Engineer: The target is adenylyl-sulfate kinase from Panagrolaimus davidi.

Target sequence: MHELVMFQQHNVGRDQRAAILSQHKGFRGCTIWFTGLSGAGKTTISFALEKKLTKLGIPAYGLDGDNVRHGLCKNLGFSSHERTENIRRVAEVSKLFADMGVITLSSFISPYRNDREEARRIHESESLPFFEIY

Starting minibinder: QLTEEERAFIRNNPDQGRALYKFLFLSRVLMMPDEDDDEDESAAEREEKRQEAKAILRQMAAGLPPEVRRIMEERIARL

In silico complex, binder last:
């Protein structure tokens, strides 16, 4: 027997969240998704962007696919479908931070287009912008 | 300052307008000079950093639908 799990709507909208975060020019939440390997370049860009946003008083938060294996994903190994589930969990957490008004900087190594497309769908289905940097 | 085309797009396209608005904000952040006190940075080094930021912005735009991507690329060309 399948039970229906109803989505519970928040009583607080994004305009109210933006106000609490002092985002006077509108809600800032979105995700910047750093994927692939190009050595130190993408890490440097992610750190530089986070530093600039922090100096401007804009909440930004970095999520790293390897770091989540110490908590959120510590029950996952390294098979291909376990790596896909790791990426899915990071994307869902990124979406939650973005929904709160945070600019999320999510970094991981993933060669699979389907995983990146699912991460995008997770965000865009909730009207949250999703930007990829290769 | 937003151009009239940018304002009209944001007004008339709720989903992709949100993406454009946040892209324009992030472009301003990425193009800001570093607050590094290194006085020895040459004009050539500053230009290289500017071109790197523009390359990042092109990657961000490339994943988006053609109409909003065109507007983003026009913004990048003027940076």
């Amino acid at each position: 027997m399948h039970e229906l799990v109803m989505f519970q709507q928040h009583n607080v909208g994004r305009d109210q969240r933006a106000a609490i975060l002092s985002q006077h020019k509108g809600f800032r939440g979105c995700t910047i998704w750093f994927t692939g390997l190009s050595g130190a370049g993408k890490t440097t860009i992610s750190f530089a962007l986070e530093k600039k946003l922090t100096k401007l008083g804009i909440p930004a938060y970095g999520l790293d696919g390897d770091n989540v294996r110490h908590g959120l994903c510590k029950n996952l190994g390294f098979s291909s479908h376990e790596r896909t589930e790791n990426i899915r969990r990071v994307a869902e957490v990124s979406k939650l931070f973005a929904d709160m008004g945070v600019i999320t900087l999510s970094s991981f190594i993933s060669p699979y287009r389907n995983d990146r497309e699912e991460a995008r769908r997770i965000h865009e289905s909730e009207s949250l912008p999703f930007f990829e940097i290769y | 300052q937003l151009t009239e085309e940018e304002r009209a797009f944001i007004r008339n396209n709720p989903d992709q307008g949100r993406a454009l608005y946040k892209f324009l904000f992030l472009s301003r952040v990425l193009m800001m000079p570093d607050e590094d006190d290194d006085e020895d940075e040459s004009a050539a080094e500053r230009e290289e950093k500017r071109q790197e930021a523009k390359a990042i912005l092109r990657q961000m735009a490339a994943g988006l639908p053609p109409e909003v991507r065109r507007i983003m690329e026009e913004r990048i060309a003027r940076l």

Analyst: All structures and binding effects here are computational predictions, not experimental measurements.

Engineer: How does the first trial, Leu26Glu, Glu35Gln and Gln59Tyr, compare with the starting binder?

Analyst: It probably underperforms by a wide margin, and no reliable binding position emerges. Originally, Leu26 in the binder's second helix rests against target Ile32 and Phe131, loop residue Glu35 pairs with target Lys55, and third-helix Gln59 hydrogen-bonds to the target's Tyr134 backbone. Burying glutamate's charge among hydrophobic residues is a plausible cause.

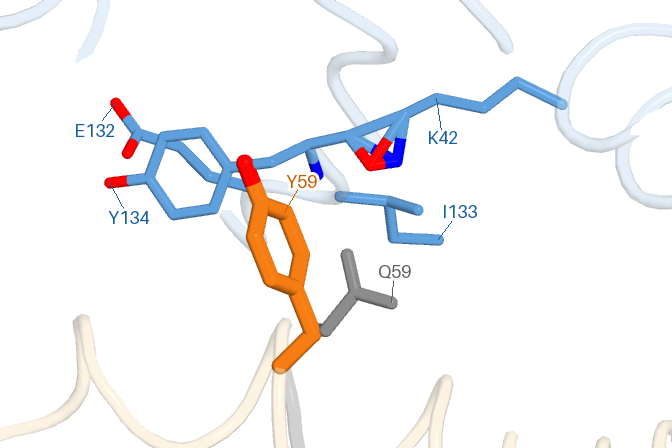
Gln59Tyr overlaid on the earlier pose near target Ile133 and Tyr134, with the old side chain gray, the new orange and target residues blue. In every panel, a dashed line is a polar contact in that particular model; some don't hold up in repeat predictions, and the text doesn't count them.

Engineer: Suppose someone swaps in Met60Arg and Leu64Lys. Is that an upgrade?

Analyst: No, a large predicted downgrade. Binder Met60 covers target Phe131 and Ile133, and Leu64, in the following loop, also meets Phe131. The variant cannot be placed reliably, perhaps because charges suit this oily strand surface poorly.

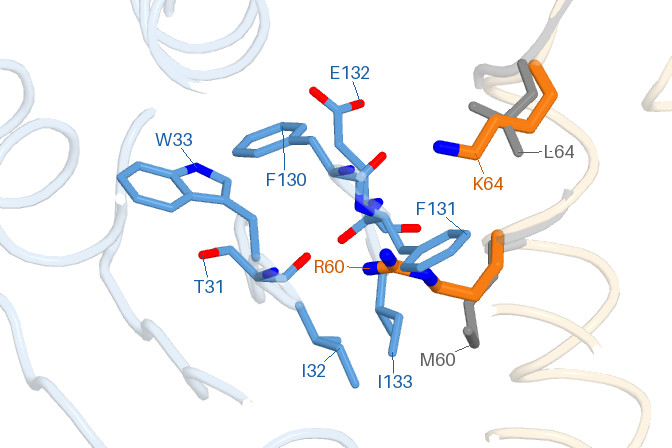
Met60Arg and Leu64Lys overlaid on the earlier pose near target Phe131 and Ile133.

Engineer: Lys22Ala with Glu35Asp: good idea or bad?

Analyst: Good idea; predicted affinity rises, making this the current lead. In the second helix, Ala22 keeps lysine's contacts with target Cys30, Pro129 and Phe131 but gives up Phe27 through Gly29. Binder Arg18 now reaches Phe27, while Asp35 loses the salt bridge to target Lys55. A smaller residue 22 may seat the helix better, though neither replacement is isolated.

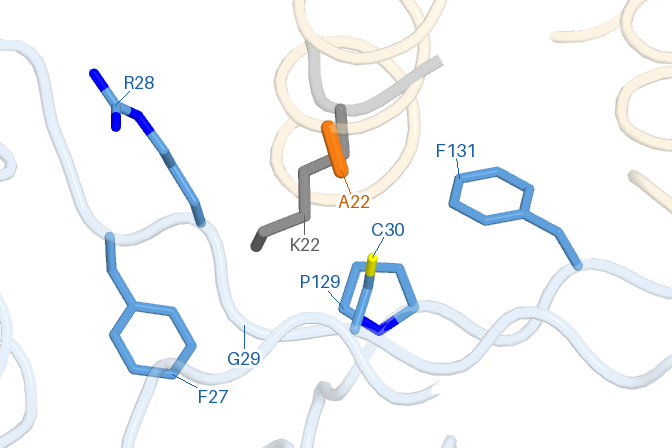
Lys22Ala beside target Cys30, Pro129 and Phe131.

Engineer: Are Ala22Lys and Phe25Tyr harmful or helpful?

Analyst: Very harmful, by prediction. Lys22 hydrogen-bonds to the target's Phe27 backbone, but binder Arg18 loses that residue. Tyr25 hydrogen-bonds to target Arg28 yet surrenders phenylalanine's contact with Ile103. The new polar bonds apparently don't repay the lost packing.

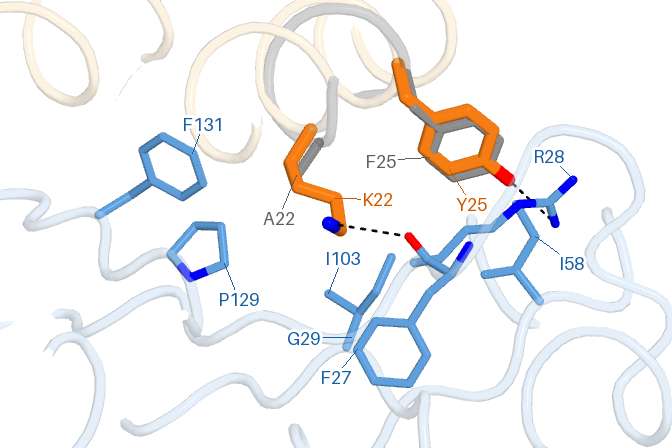
Ala22Lys and Phe25Tyr near target Phe27, Arg28 and Ile103.

Engineer: Do Leu30Met and Met60Ala make a better binder?

Analyst: No, it's predicted to be about the same, so the current lead stays. Met30 loses leucine's contact with target Leu49, while its backbone bonds to Lys52. Ala60 keeps target Phe131 but releases Ile133. Neither lost contact looks essential.

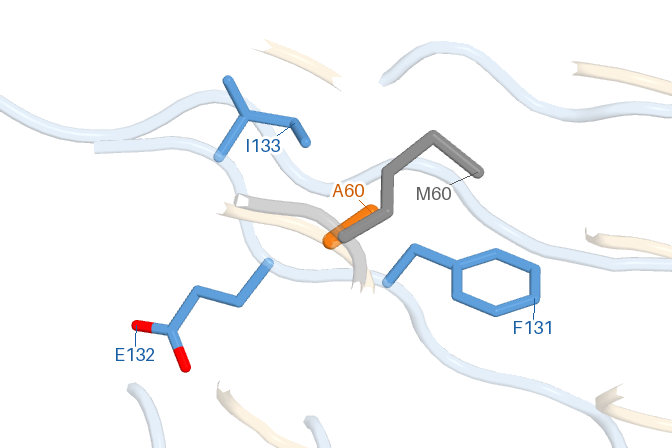
Met60Ala beside target Phe131 and Ile133.

Engineer: How do Arg18Met, Val29Ala and Met32Phe compare with the current lead?

Analyst: They probably underperform it. Met18 keeps target Phe27 but loses Pro129 and a hydrogen bond to the Ser127 backbone. Ala29 no longer fills the space against target Lys52, Leu53 and Leu56, while Phe32 reproduces methionine's contacts. Either of the first two could explain the drop.

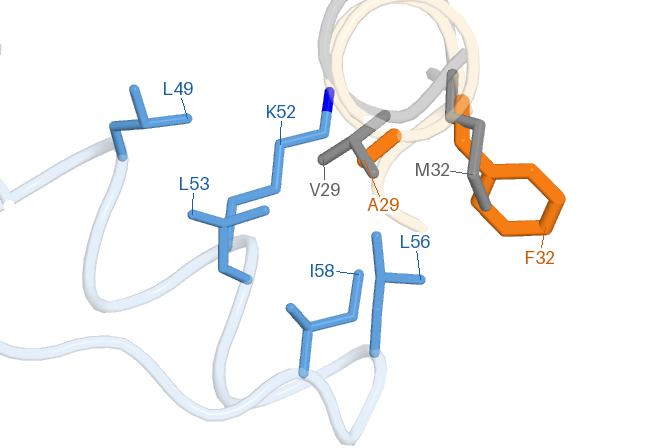
Val29Ala and Met32Phe near target Lys52, Leu53 and Leu56.

Engineer: Would Leu26Ala with Asp34Thr be an upgrade?

Analyst: No, a steep downgrade in the model, and the binder sits differently. Leu26 reaches target Ile32, Ile103 and Phe131; alanine meets only Leu49. Thr34 trades a salt bridge with target Lys52 for contact with Lys52, Lys55 and Leu56. Shrinking residue 26 may remove a hydrophobic anchor.

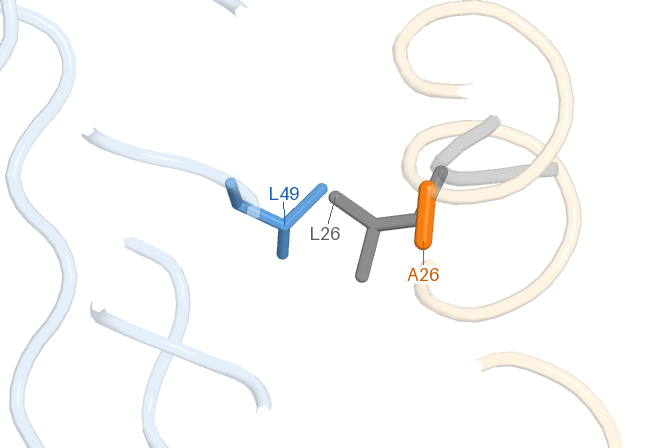
Leu26Ala near target Leu49, with the old binder overlaid on the new pose.

Engineer: Is Tyr21Val with Leu26Thr a good idea?

Analyst: Bad idea; predicted binding drops sharply. Val21 lacks tyrosine's hydrogen bond to the target's Lys25 backbone and only grazes that loop. Thr26 scarcely reaches target Ile32. Both shorter side chains seem to leave gaps.

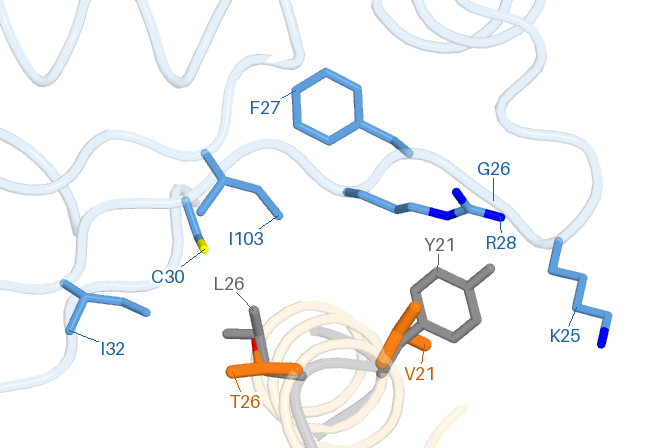
Tyr21Val and Leu26Thr near target Lys25, Phe27 and Ile32.

Engineer: Do Phe25Trp and Met60Tyr harm or help the complex?

Analyst: They are expected to harm it, and the pose changes. Trp25 leaves target Arg28 and Ile58 for Cys30, Ile32, Leu49 and Phe131, keeping Ile103. Tyr60 exchanges target Phe131 for Ile45. The larger rings may not fit the original arrangement.

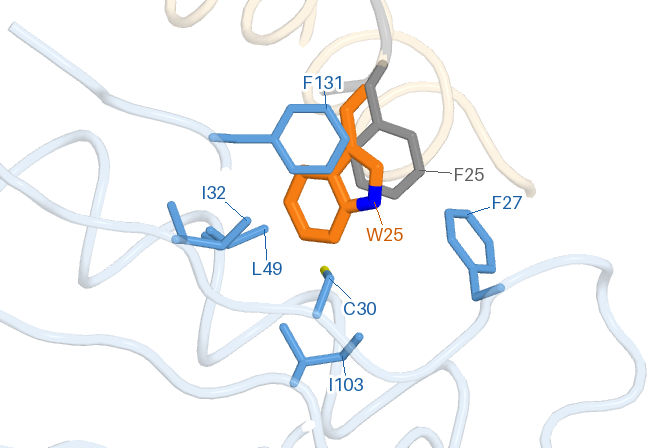
Phe25Trp near target Ile32, Ile103 and Phe131, with the old binder overlaid on the new pose.

Engineer: Do Phe23Met, Leu30His and Asp34Leu improve the binder?

Analyst: No, it's predicted to be worse. Met23 still touches target Phe131, but His30 loses Leu49. Leu34 lies against target Ala48, Lys51 and Lys52 without aspartate's salt bridge. An oily side chain may suit those lysines less well, though the blame can't be separated.

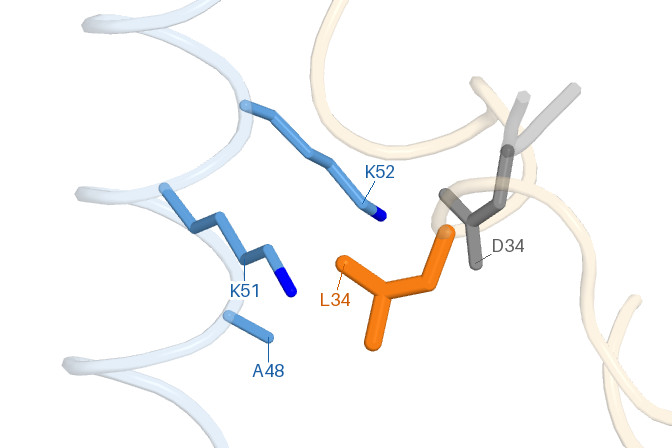
Asp34Leu beside target Ala48, Lys51 and Lys52.

Engineer: How does the trial with Ala19Gly, Phe23Thr and Met32Trp fare?

Analyst: It probably falls short of the current lead. Gly19 and Thr23 only brush target Pro129 and Phe131, where alanine and phenylalanine sit snugly, and Trp32 loses target Leu56. Hydrophobic coverage thins, and glycine may also loosen the helix.

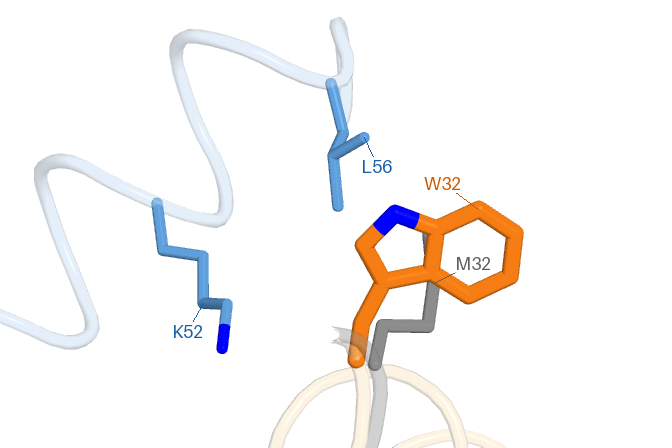
Met32Trp near target Lys52 and Leu56.

Engineer: Suppose we take Arg18Leu and Leu64Lys. An upgrade?

Analyst: No, a predicted downgrade. Leu18 keeps target Phe27 and Pro129 and avoids repulsion from Arg14, but loses the Ser127 backbone bond. Lys64 keeps target Phe131, bonds to the Phe130 backbone and pairs with Glu124, yet approaches positively charged Arg120. That repulsion or the lost bond may outweigh the gains.

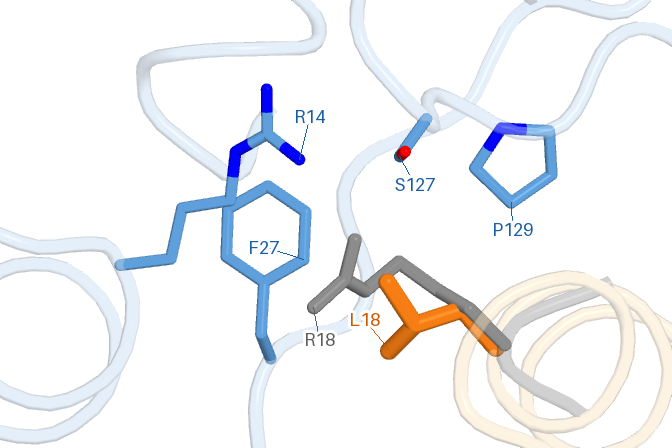
Arg18Leu near target Arg14, Phe27, Ser127 and Pro129.

Engineer: Asp15Thr, Ile56Ala and Leu64Tyr: good or bad for binding?

Analyst: Good; computed affinity rises, and this becomes the current lead. Thr15 keeps the hydrogen bond to target Ser127 and also nestles against it. Third-helix Ala56 touches target Ile45 as well as Ile133. Tyr64 retains target Phe131 and adds both packing and a backbone hydrogen bond with Phe130. An uncharged aromatic plausibly suits that strand, but the credit stays with the group.

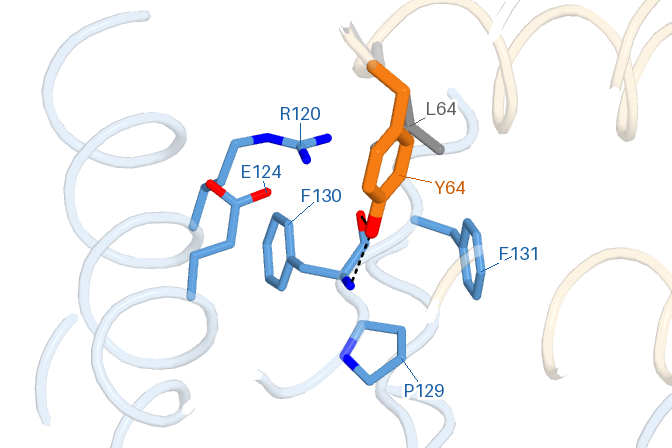
Leu64Tyr beside target Phe130 and Phe131.

Engineer: Are Arg18Gln and Asp34Asn harmful or helpful?

Analyst: Neither; they're modelled as roughly neutral, and aren't kept. Gln18 retains target Pro129, escapes Arg14's charge and hydrogen-bonds to the backbone of Phe27 instead of Ser127. Asp34 hardly reaches target Lys52 in the current lead, and asparagine is similar. Position 18 may need hydrogen bonding more than charge.

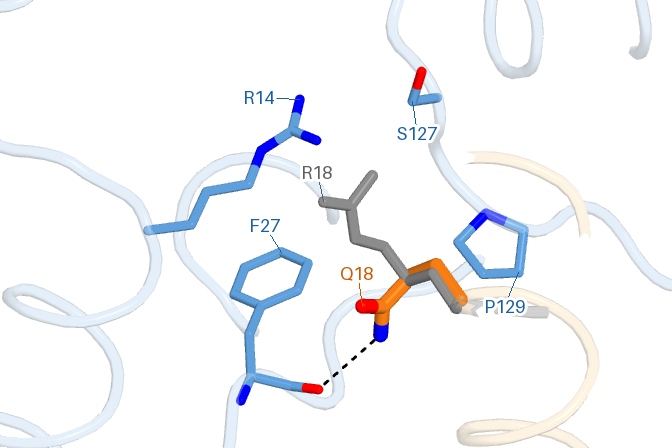
Arg18Gln near target Arg14, Phe27, Ser127 and Pro129.

Engineer: Do Phe23Glu, Phe25Trp and Asp34Pro make a better binder?

Analyst: No, a far worse one by prediction, with no dependable placement. Glu23 would put charge against target Phe131, and Trp25 could crowd phenylalanine's site among target Arg28, Leu53, Ile58 and Ile103. Pro34 removes little contact but may constrain the binder's loop.

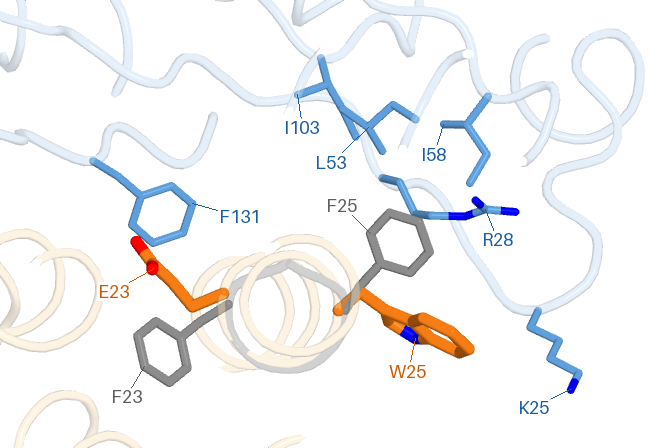
Phe25Trp and Phe23Glu overlaid on the earlier pose near target Arg28, Ile103 and Phe131.

Engineer: How do Thr15Asn and Ala22Phe measure up?

Analyst: They probably underperform the current lead. Asn15 lets go of target Ser127. Phe22 adds target Phe27 through Gly29, much as the original lysine does, while binder Arg18 loses Phe27 and its Ser127 bond. Bulk at 22 may displace a useful neighbor.

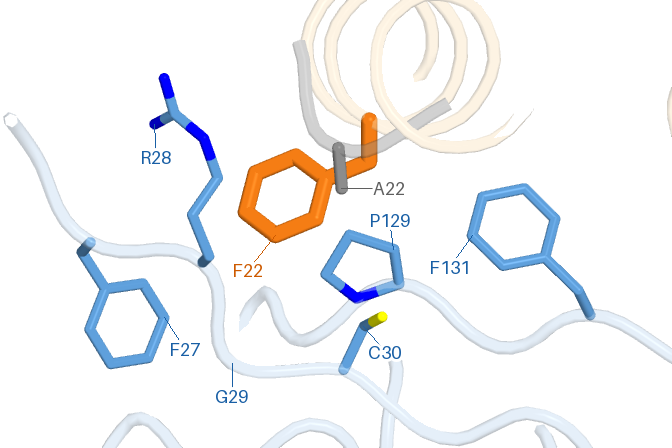
Ala22Phe beside target Phe27, Arg28, Pro129 and Phe131.

Engineer: Would Phe23Met, Phe25Met and Asp34Arg be an upgrade?

Analyst: No, a major predicted downgrade, with no trustworthy pose to inspect. Flexible methionines replace the rings facing target Phe131 and the Ile58 and Ile103 patch, and Arg34 could repel target Lys52. The cause remains uncertain.

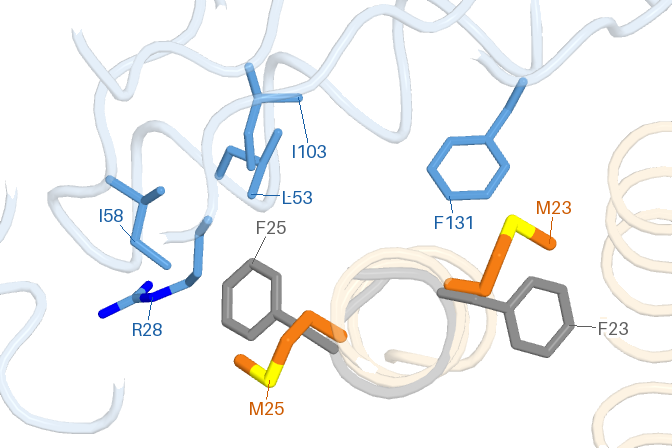
Phe25Met and Phe23Met overlaid on the earlier pose near target Ile58, Ile103 and Phe131.

Engineer: What about Phe23Met, Phe25Tyr and Met32Ser: good idea?

Analyst: Bad idea; expected binding drops. Met23 holds target Phe131, but Tyr25 again bonds to target Arg28 while losing Ile103, and here Leu53 too. Ser32 keeps its backbone bond to target Lys52 but loses Leu56. A new salt bridge from binder Asp35 to target Lys55 apparently doesn't compensate.

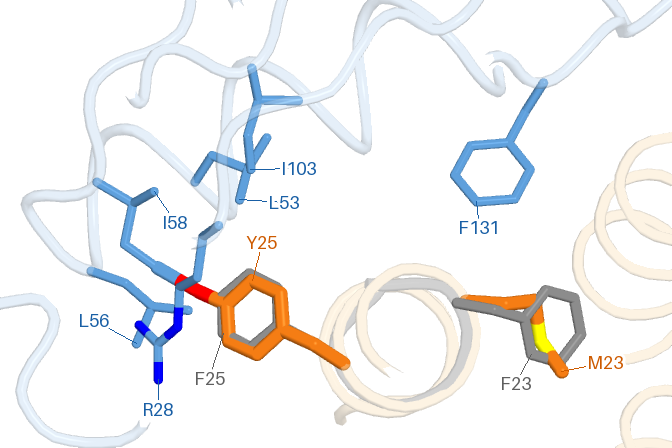
Phe25Tyr and Phe23Met near target Arg28, Ile103 and Phe131.

Engineer: Which design is best overall?

Analyst: The one carrying Asp15Thr, Lys22Ala, Glu35Asp, Ile56Ala and Leu64Tyr. It is predicted to bind far better than the start, with a confidently modelled interface.

Final sequence: QLTEEERAFIRNNPTQGRALYAFLFLSRVLMMPDDDDDEDESAAEREEKRQEAKAALRQMAAGYPPEVRRIMEERIARL

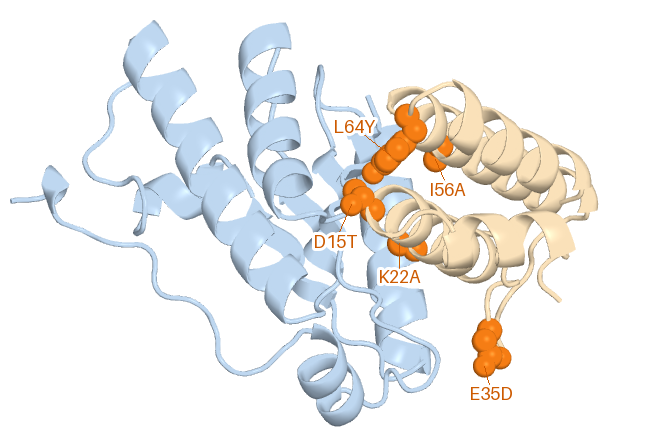
The final complex, with the target pale blue, the binder pale orange and side chains differing from the start as orange spheres.

Engineer: So what does this target want from a binder?

Analyst: The predictions favor a closely fitted hydrophobic face, though replacements come in groups, so individual roles are inferred. Binder Phe25 and Leu26 cover the patch around target Ile32, Ile58 and Ile103, and every trial changing either fares worse. Val29 and Met32 meet the target helix around Leu56, while Phe23 and an aromatic at 64 cover target Phe131.

They also favor small residues at binder positions 22 and 56, with hydrogen bonds around the rim: Thr15, Tyr21, Gln59, and arginine or glutamine at 18. Position 60 tolerates alanine. Avoid charge on the hydrophobic face, bulk at 22, shorter side chains at 26, and trading snug packing for an extra polar bond.